Mutating an antibody Fv against a Verrucomicrobiota carrier domain-containing protein

The target was a carrier domain-containing protein from Verrucomicrobiota, possibly just one domain of it: MTTPTKGKTETVRRLILATLPEATGDNPPIFGAGAPLDSLGLVNFLADLEYRLTEELGREIVLASDRAMSQGRSPFRDVASLTDYIVELLAE

The starting Fv, numbered sequentially along each chain, was: VH: EVQLVESGGGVVQPGGSLRLSCAASGFTSKRFIDSWIRQAPGKGLEWVSGIIDIMPLIYYRDSVKGRFTISRDNSRKTLYLQMNSLRAEDTAVYYCARKYESKKDDEYHSYWGQGTTVTVSS VL: DIVMTQTPLSLPVTPGEPASISCRSNQDLRLSDGHVAVEWYLQKPGQSPRLLIYKESNRASGVPDRFSGSGAGTDFTLRISRVEAEDVGVYYCMQRLGLQSTFGQGTKVDIK

Predicted complex (target, then binder):
């Protein structure tokens, strides 16, 4: 059964924000300059987020892949970018 | 006691290949970053490649992209660096390092092996 | 790319006196909590590097309190309040803001 894209976007965004409560504002940064996480923080965040996604959506999700590395803009930079990336993964 | 031990270095001609290994023991953290760092004779430290263990996110410095491949075998607790198309500038001591945050005391830890030497010469 | 530039590259010291090493980045390395994503390492002769300082000012476990770090977004300093003979080696700053890490060139600390 396919969840509508709008519903998936809202669910994914909610789970990201639940996993990173420090993220506040319109499009909170996640990783990098002015963001809450350095590289080690990102590791912990992605592991927690993967767990939440699996629990909520009933589907194993692999967040780190060659697709993330081929993007012109890092999917881990901010909440909007990561949301879009995960929604694309779920559409497969 | 935690330990990282590199092996697989040697002397090779330009264009050749080597596979470095880094055996990890005594670690209890399941959330860490493994890296290869190299140091050419008489030079400073240079990061080469990294891998985030629990979701293998892999990244390389530009000068080795396409030639080097980092990987892990979790069953053997071993980190690898496959080095192909080796060049004279790849001559260095290669270290593996593991970085993690301890849940017990919220401290960062950065452990390094002893290094293994790669010499690329004709 | 984030470039880390150390000064001085060579630092002769007298035991018992203070020493200071500077590191500058070409980009702001500050996190949202105010900490700076900079680490300091010491590589003693014939040894592997050892972590001294993380997040610009936090001393790693087992590191003597004569070592301290400070800094703002692009300028960072490692201080040794009283140099001891065992402090000889090459000191490196390193950024951890990005997925790819970069080191400074190193500062060789030697006894005069």
């Amino acid at each position: 059964m396919t969840t509508p894209t709008k519903g998936k976007t809202e669910t994914v965004r909610r789970l990201i924000l639940a996993t990173l409560p420090e993220a506040t504002g319109d499009n909170p940064p996640i990783f990098g300059a002015g963001a809450p996480l350095d590289s080690l923080g990102l590791v912990n965040f992605l592991a927690d987020l993967e767990y939440r996604l699996t629990e909520e959506l009933g589907r194993e999700i692999v967040l780190a892949s060659d697709r993330a590395m081929s993007q012109g803009r890092s999917p881990f930079r901010d909440v909007a970018s990561l949301t879009d990336y995960i929604v694309e993964l779920l559409a497969e | 006691e935690v330990q990282l031990v590199e092996s697989g270095g040697g002397v090779v001609q330009p264009g050749g290949s080597l596979r470095l290994s880094c055996a990890a023991s005594g670690f209890t953290s399941k959330r860490f970053i493994d890296s290869w760092i190299r140091q050419a004779p008489g030079k400073g430290l240079e990061w080469v490649s990294g891998i985030i263990d629990i979701m293998p996110l892999i990244y390389y410095r530009d000068s080795v992209k396409g030639r080097f491949t980092i990987s892990r075998d979790n069953s053997r607790k071993t980190l690898y660096l496959q080095m192909n198309s080796l060049r004279a500038e790849d001559t260095a001591v290669y270290y593996c390092a593991r970085k993690y945050e301890s849940k017990k005391d919220d401290e960062y830890h950065s452990y390094w092996g002893q290094g293994t030497t790669v010499t690329v010469s004709s | 790319d984030i470039v880390m530039t150390q000064t001085p590259l060579s630092l002769p010291v007298t035991p018992g006196e203070p020493a200071s090493i500077s590191c500058r980045s070409n980009q702001d390395l500050r996190l949202s909590d105010g900490h700076v994503a900079v680490e300091w390492y010491l590589q003693k002769p014939g040894q592997s590097p050892r972590l001294l300082i993380y997040k610009e000012s936090n001393r790693a476990s087992g590191v003597p309190d004569r070592f301290s770090g400070s800094g703002a977004g692009t300028d960072f300093t490692l201080r040794i309040s009283r140099v001891e003979a065992e402090d000889v080696g090459v000191y490196y700053c390193m950024q951890r803001l990005g997925l790819q890490s970069t080191f400074g060139q190193g500062t060789k600390v030697d006894i005069k």

The structures and outcomes below were all predicted by computation, and none was checked at the bench.

Round 1. The modeled complex suggested that heavy Y108W/light L31P greatly loosened binding compared with the starting design, the first template. In that design, heavy Tyr108 in CDR-H3 hydrogen-bonded to target Asp38 and lay against target Leu40, while light Leu31 in CDR-L1 also leaned on that aspartate. The mutant could not be placed reliably on the target, so there were no new contacts to read. Both mutations altered partners of target Asp38, but neither could be blamed alone, and both were dropped.

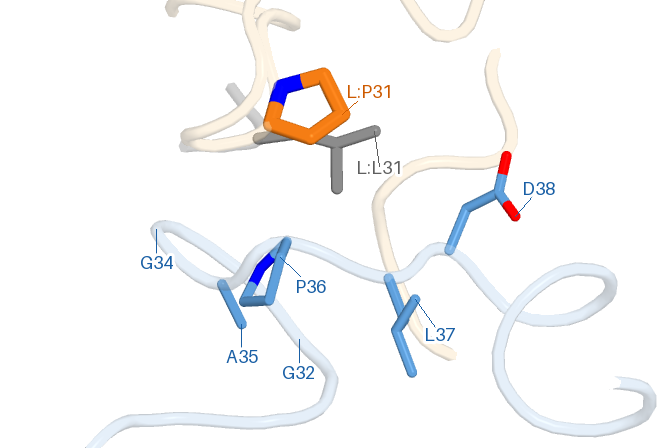
Light L31P, with the old side chain in gray, the new one in orange, and target Gly32 and Gly34 through Asp38 in blue. Dashes in these pictures mark polar contacts in a single prediction; the text follows the consensus of the predictions, so the two can differ.

Round 2. Consider heavy L57I/light L31A. Relative to the template, predicted affinity fell sharply, and the pair was discarded. In CDR-H2, heavy Ile57 still met target Met69 and Phe76 but lost the leucine's contact with target Ala64. Light Ala31 no longer reached target Asp38 and only grazed target Ala35 and Pro36. Nearby, heavy Met55 traded target Glu50 for Phe76, and heavy Pro56 picked up target Ser65. Poorer packing at either mutated site could have caused the drop.

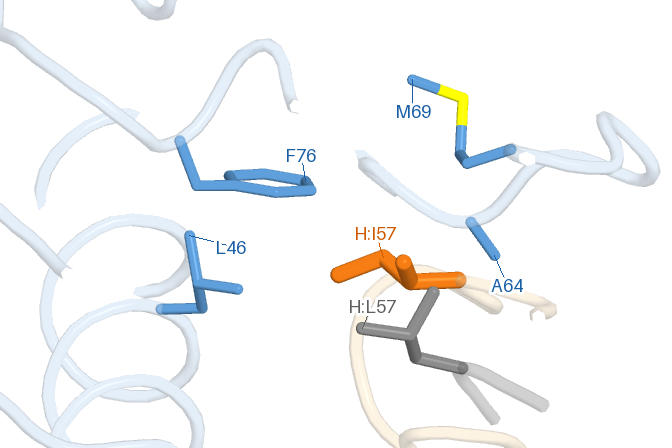
Heavy L57I beside target Leu46, Ala64, Met69 and Phe76.

Round 3. The predicted effect of light L31I on affinity was detrimental, so the leucine stayed. Isoleucine rested on target Pro36 instead of Asp38, and heavy Met55 lost its contact with target Glu50. Leucine and isoleucine have the same size, but isoleucine branches closer to the backbone. That suggested this stretch of target loop needed a particular shape as well as a hydrophobic partner.

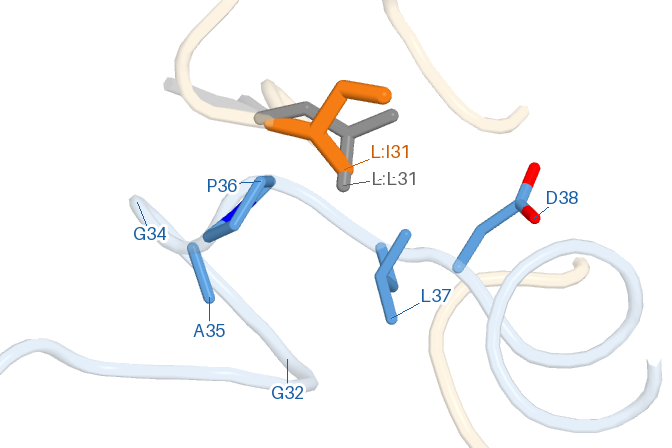
Light L31I next to the target loop that includes Pro36 and Asp38.

Round 4. Under light R96K, computed binding was worse, and the template was kept. Light Arg96 in CDR-L3 had formed a salt bridge with target Asp38, hydrogen-bonded to target Ser39 through both backbone and side chain, and pressed against target Leu40. Lysine made only glancing contact with these residues. Since the positive charge was preserved, the likely loss was arginine's longer reach and flat guanidinium group, which can pack and donate hydrogen bonds at once.

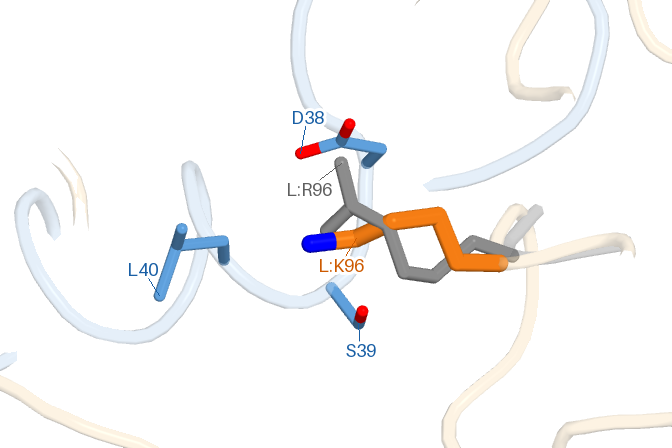
Light R96K with target Asp38, Ser39 and Leu40.

Round 5. With light G98A in place, predicted binding was about the same as for the template. This CDR-L3 position only brushed target Phe31 and Ser39, whether it held glycine or alanine. There seemed to be room for a methyl group but nothing useful for it to do, and the mutation was not carried forward.

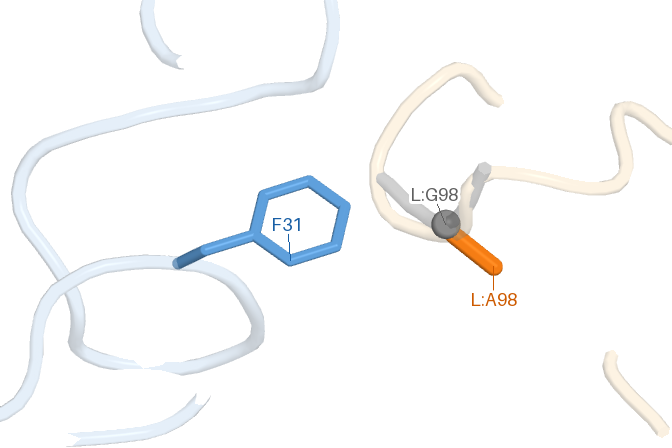
Light G98A near target Phe31.

Round 6. The modeled complex suggested that heavy K103R tightened binding, and this design became the template. The CDR-H3 lysine had made no consistent contact with the target. Arginine formed a salt bridge with target Asp48, lay along target Asn44 and hydrogen-bonded to that residue's backbone. These target residues sit one helical turn apart, and arginine was apparently able to span them. Heavy Met55 lost contact with target Leu63, but any cost was outweighed.

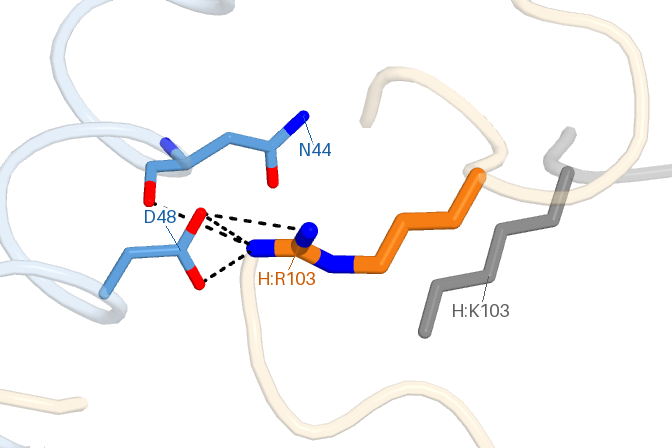
Heavy K103R with target Asn44 and Asp48.

Round 7. Consider heavy I54V/light R96L. Against the new template, expected affinity was far lower, and neither mutation was kept. Heavy Val54 in CDR-H2 touched target Ala47 just as isoleucine had. Light Leu96 retained backbone hydrogen bonding to target Ser39 and contact with target Asp38, but gave up the side-chain hydrogen bond and the packing against target Ser39 and Leu40. Heavy Arg103 also let go of target Asn44. Together with round 4, this pointed toward the loss of light Arg96, although the valine was never tested alone.

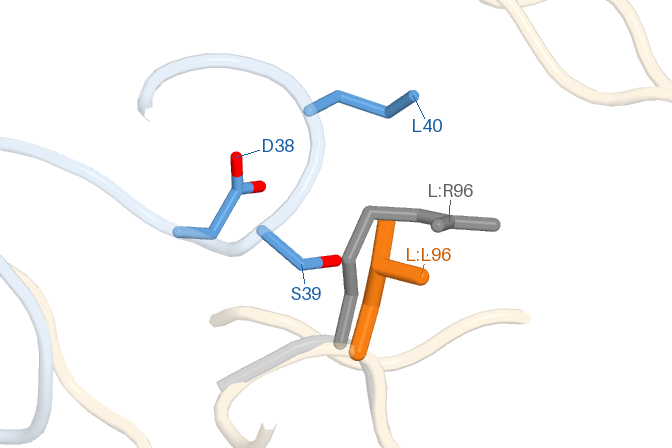
Light R96L with target Asp38, Ser39 and Leu40.

Round 8. Under heavy M55A/I58T, modeled binding was better, and both CDR-H2 mutations joined the template. Heavy Met55 had rested on target Ala64, whereas alanine only skimmed that area. Heavy Ile58 had hardly engaged target Asp66 or Met69, but threonine hydrogen-bonded to the aspartate through its side chain and backbone. Heavy Pro56 gained a backbone hydrogen bond to the same residue, and heavy Leu57 reached target Ser65, while heavy Ile54 left target Ala47. A hydroxyl suits a carboxylate, and removing the methionine may have let the loop settle, but the two contributions were not separated.

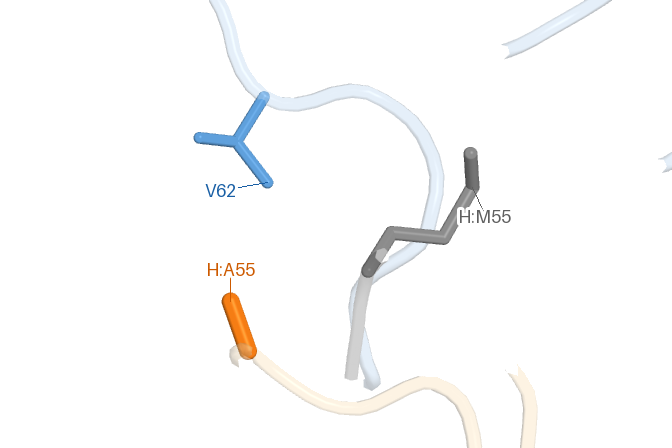
Heavy M55A near target Val62, with the old binder laid onto the new pose.

Round 9. The computed effect of heavy I52V on affinity was strongly detrimental, so the isoleucine stayed. Both side chains at this CDR-H2 position contacted target Val43, and the only contact lost was the backbone hydrogen bond between heavy Pro56 and target Asp66. The extra carbon may have helped seat the loop, but the contacts did not fully explain so large a drop.

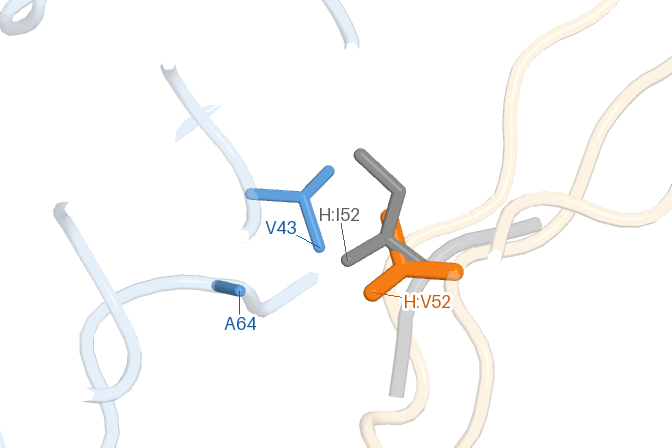
Heavy I52V with target Val43 and Ala64.

Round 10. With heavy Y108F in place, predicted binding was weaker than for the template, which stood. Phenylalanine still covered target Leu40 but neither hydrogen-bonded to target Asp38 nor packed against it. Light Arg96 shifted to a salt bridge with that aspartate and lost its backbone bond to target Ser39. At target Asn44, heavy Arg31 gained contact while heavy Glu101 lost a backbone hydrogen bond. Because only a hydroxyl was removed, its bond to target Asp38 probably helped organize this patch.

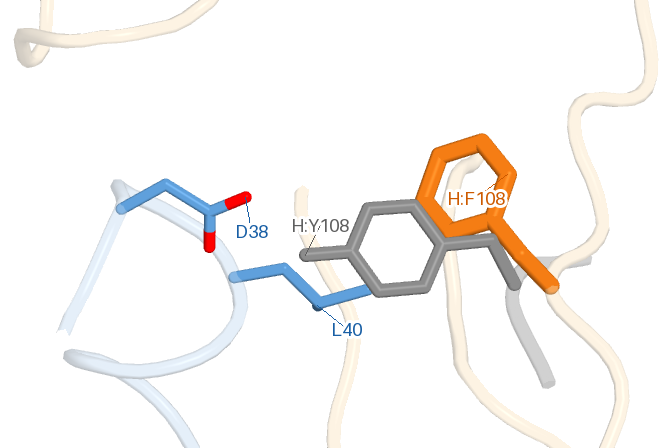
Heavy Y108F with target Asp38 and Leu40.

Round 11. The modeled complex suggested that heavy I33A loosened binding by a wide margin, and it was rejected. Heavy Ile33 in CDR-H1 had nestled against target Ser39, Leu40 and Val43 at the start of a helix. Alanine scarcely reached the latter two, probably leaving a hydrophobic patch underfilled. Heavy Pro56, Leu57 and Glu101 also lost their respective contacts with target Asp66, Phe76 and Asn44. Added polar contacts from light Arg96 did not compensate.

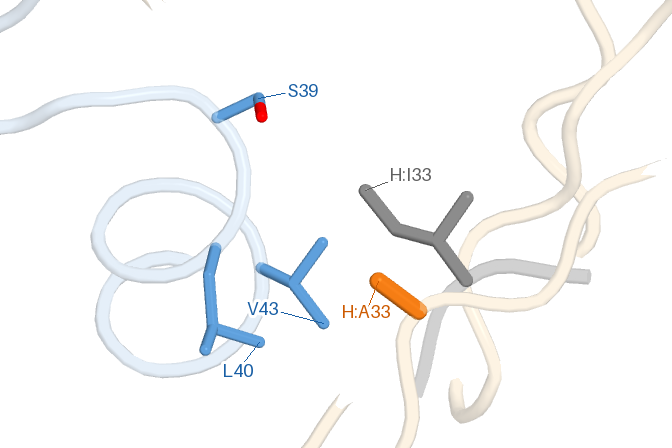
Heavy I33A with target Ser39, Leu40 and Val43.

Round 12. Consider light S32Q/A37L, both in CDR-L1. Predicted affinity was much lower than for the template, and the pair was set aside. Light Gln32 kept the serine's contacts with target Ala35, added packing against target Pro36 and hydrogen-bonded to the backbone of target Glu22. Light Leu37 pressed on target Asp38, which alanine had only grazed. Across the interface, however, heavy Pro56 lost its bond to target Asp66, and heavy Leu57 came off target Ser65 and Phe76. The added bulk may have gained local contacts by shifting the Fv at the expense of CDR-H2.

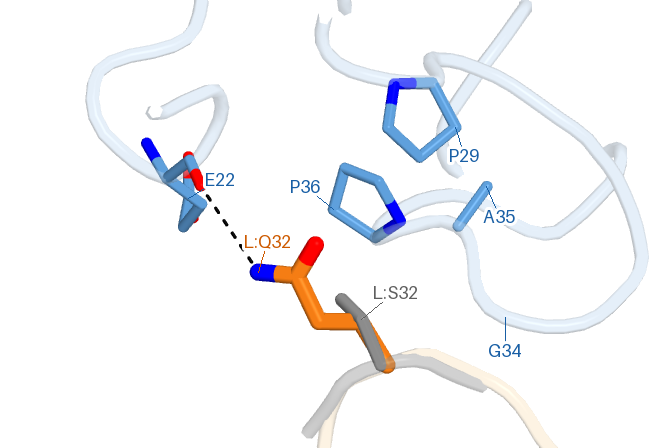
Light S32Q with target Glu22, Pro29, Gly34, Ala35 and Pro36.

Round 13. The expected effect of heavy A55R/E101Y on affinity was unfavorable, leaving the template unchanged. Unlike the lightly engaged alanine, heavy Arg55 formed a salt bridge with target Glu60 and lay against target Val62. In CDR-H3, heavy Tyr101 lacked the glutamate's backbone hydrogen bond to target Asn44 and only brushed the surface, while heavy Tyr108 stopped packing against target Asp38. The CDR-H3 losses may have outweighed the new salt bridge, though neither mutation was isolated.

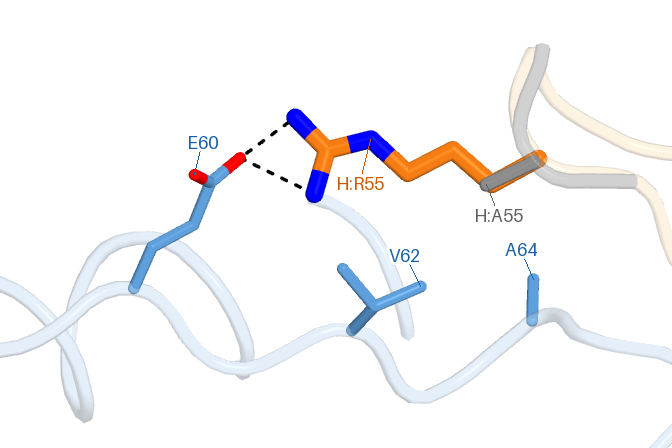
Heavy A55R with target Glu60, Val62 and Ala64.

Round 14. Under heavy Y108L, modeled binding was worse, and the tyrosine was retained. Leucine lost target Asp38 altogether and made only slight contact with target Leu40. Heavy Ile54 and Glu101 gained some packing, but the backbone hydrogen bonds to target Asp66 and Asn44 disappeared. As in round 10, a purely hydrophobic side chain seemed unable to serve both the acidic and the nonpolar parts of this site.

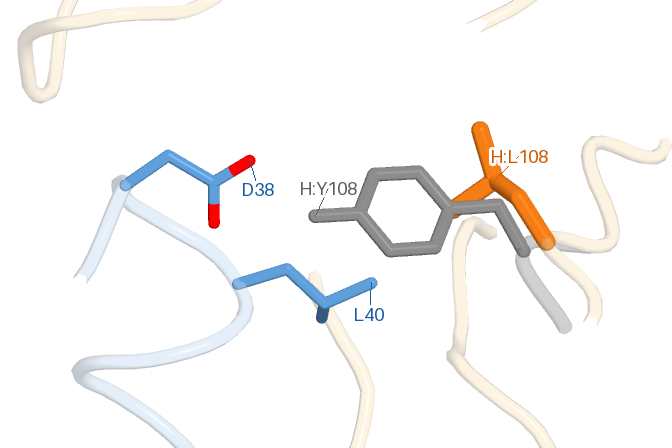
Heavy Y108L with target Asp38 and Leu40.

Round 15. With heavy K99S/light L31P in place, computed binding was weaker than for the template, and neither was adopted. Heavy Ser99 in CDR-H3 sat against target Leu40, which lysine had hardly touched. Light Pro31 contacted target Gly34 and Ala35 instead of Asp38, and its neighbors, light Arg30 and Ser32, lost their backbone hydrogen bonds to that glycine and alanine. Proline's restricted backbone plausibly disturbed the pairing of the two loops. That would also fit round 1, but light L31P was never tried alone.

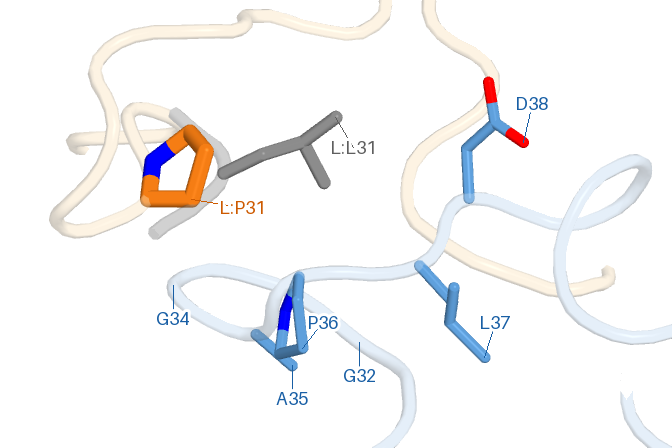
Light L31P alongside target Gly32 and Gly34 through Asp38.

The best design was the template from round 8, carrying heavy M55A/I58T/K103R, and it was predicted to bind far better than the start: VH: EVQLVESGGGVVQPGGSLRLSCAASGFTSKRFIDSWIRQAPGKGLEWVSGIIDIAPLTYYRDSVKGRFTISRDNSRKTLYLQMNSLRAEDTAVYYCARKYESRKDDEYHSYWGQGTTVTVSS VL: DIVMTQTPLSLPVTPGEPASISCRSNQDLRLSDGHVAVEWYLQKPGQSPRLLIYKESNRASGVPDRFSGSGAGTDFTLRISRVEAEDVGVYYCMQRLGLQSTFGQGTKVDIK

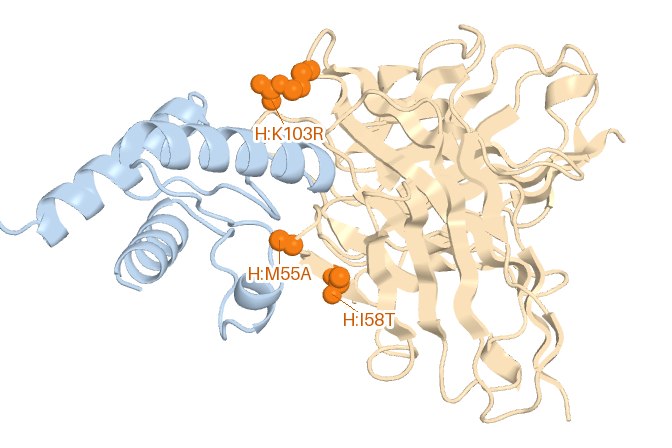
The final complex, with the target in pale blue, the binder in pale orange and the side chains of heavy M55A/I58T/K103R as orange spheres.

Overall, the predictions favored a binder that surrounded target Asp38, Ser39 and Leu40 with side chains able to both pack and hydrogen-bond, namely light Arg96 and heavy Tyr108. Next to these, they favored full-sized hydrophobic residues, heavy Ile33 and Ile52, over target Val43, and an arginine at heavy 103 to reach target Asn44 and Asp48.

On one flank, the preferred CDR-L1 kept light Leu31 against target Asp38 and paired its backbone with target Gly34 and Ala35. On the other, the preferred CDR-H2 placed heavy Leu57 on target Met69 and Phe76, and combined a small residue at heavy 55 with a threonine at heavy 58 that bonded to target Asp66.

The predictions argued against trimming heavy Ile33 or Ile52, removing the hydroxyl of heavy Tyr108, or replacing light Leu31 or Arg96 even with close relatives. Proline or extra bulk in CDR-L1 also looked risky, though that evidence came from paired mutations. New local contacts were a poor guide when the backbone hydrogen bonds to target Gly34, Ala35, Asn44 or Asp66 were lost along the way.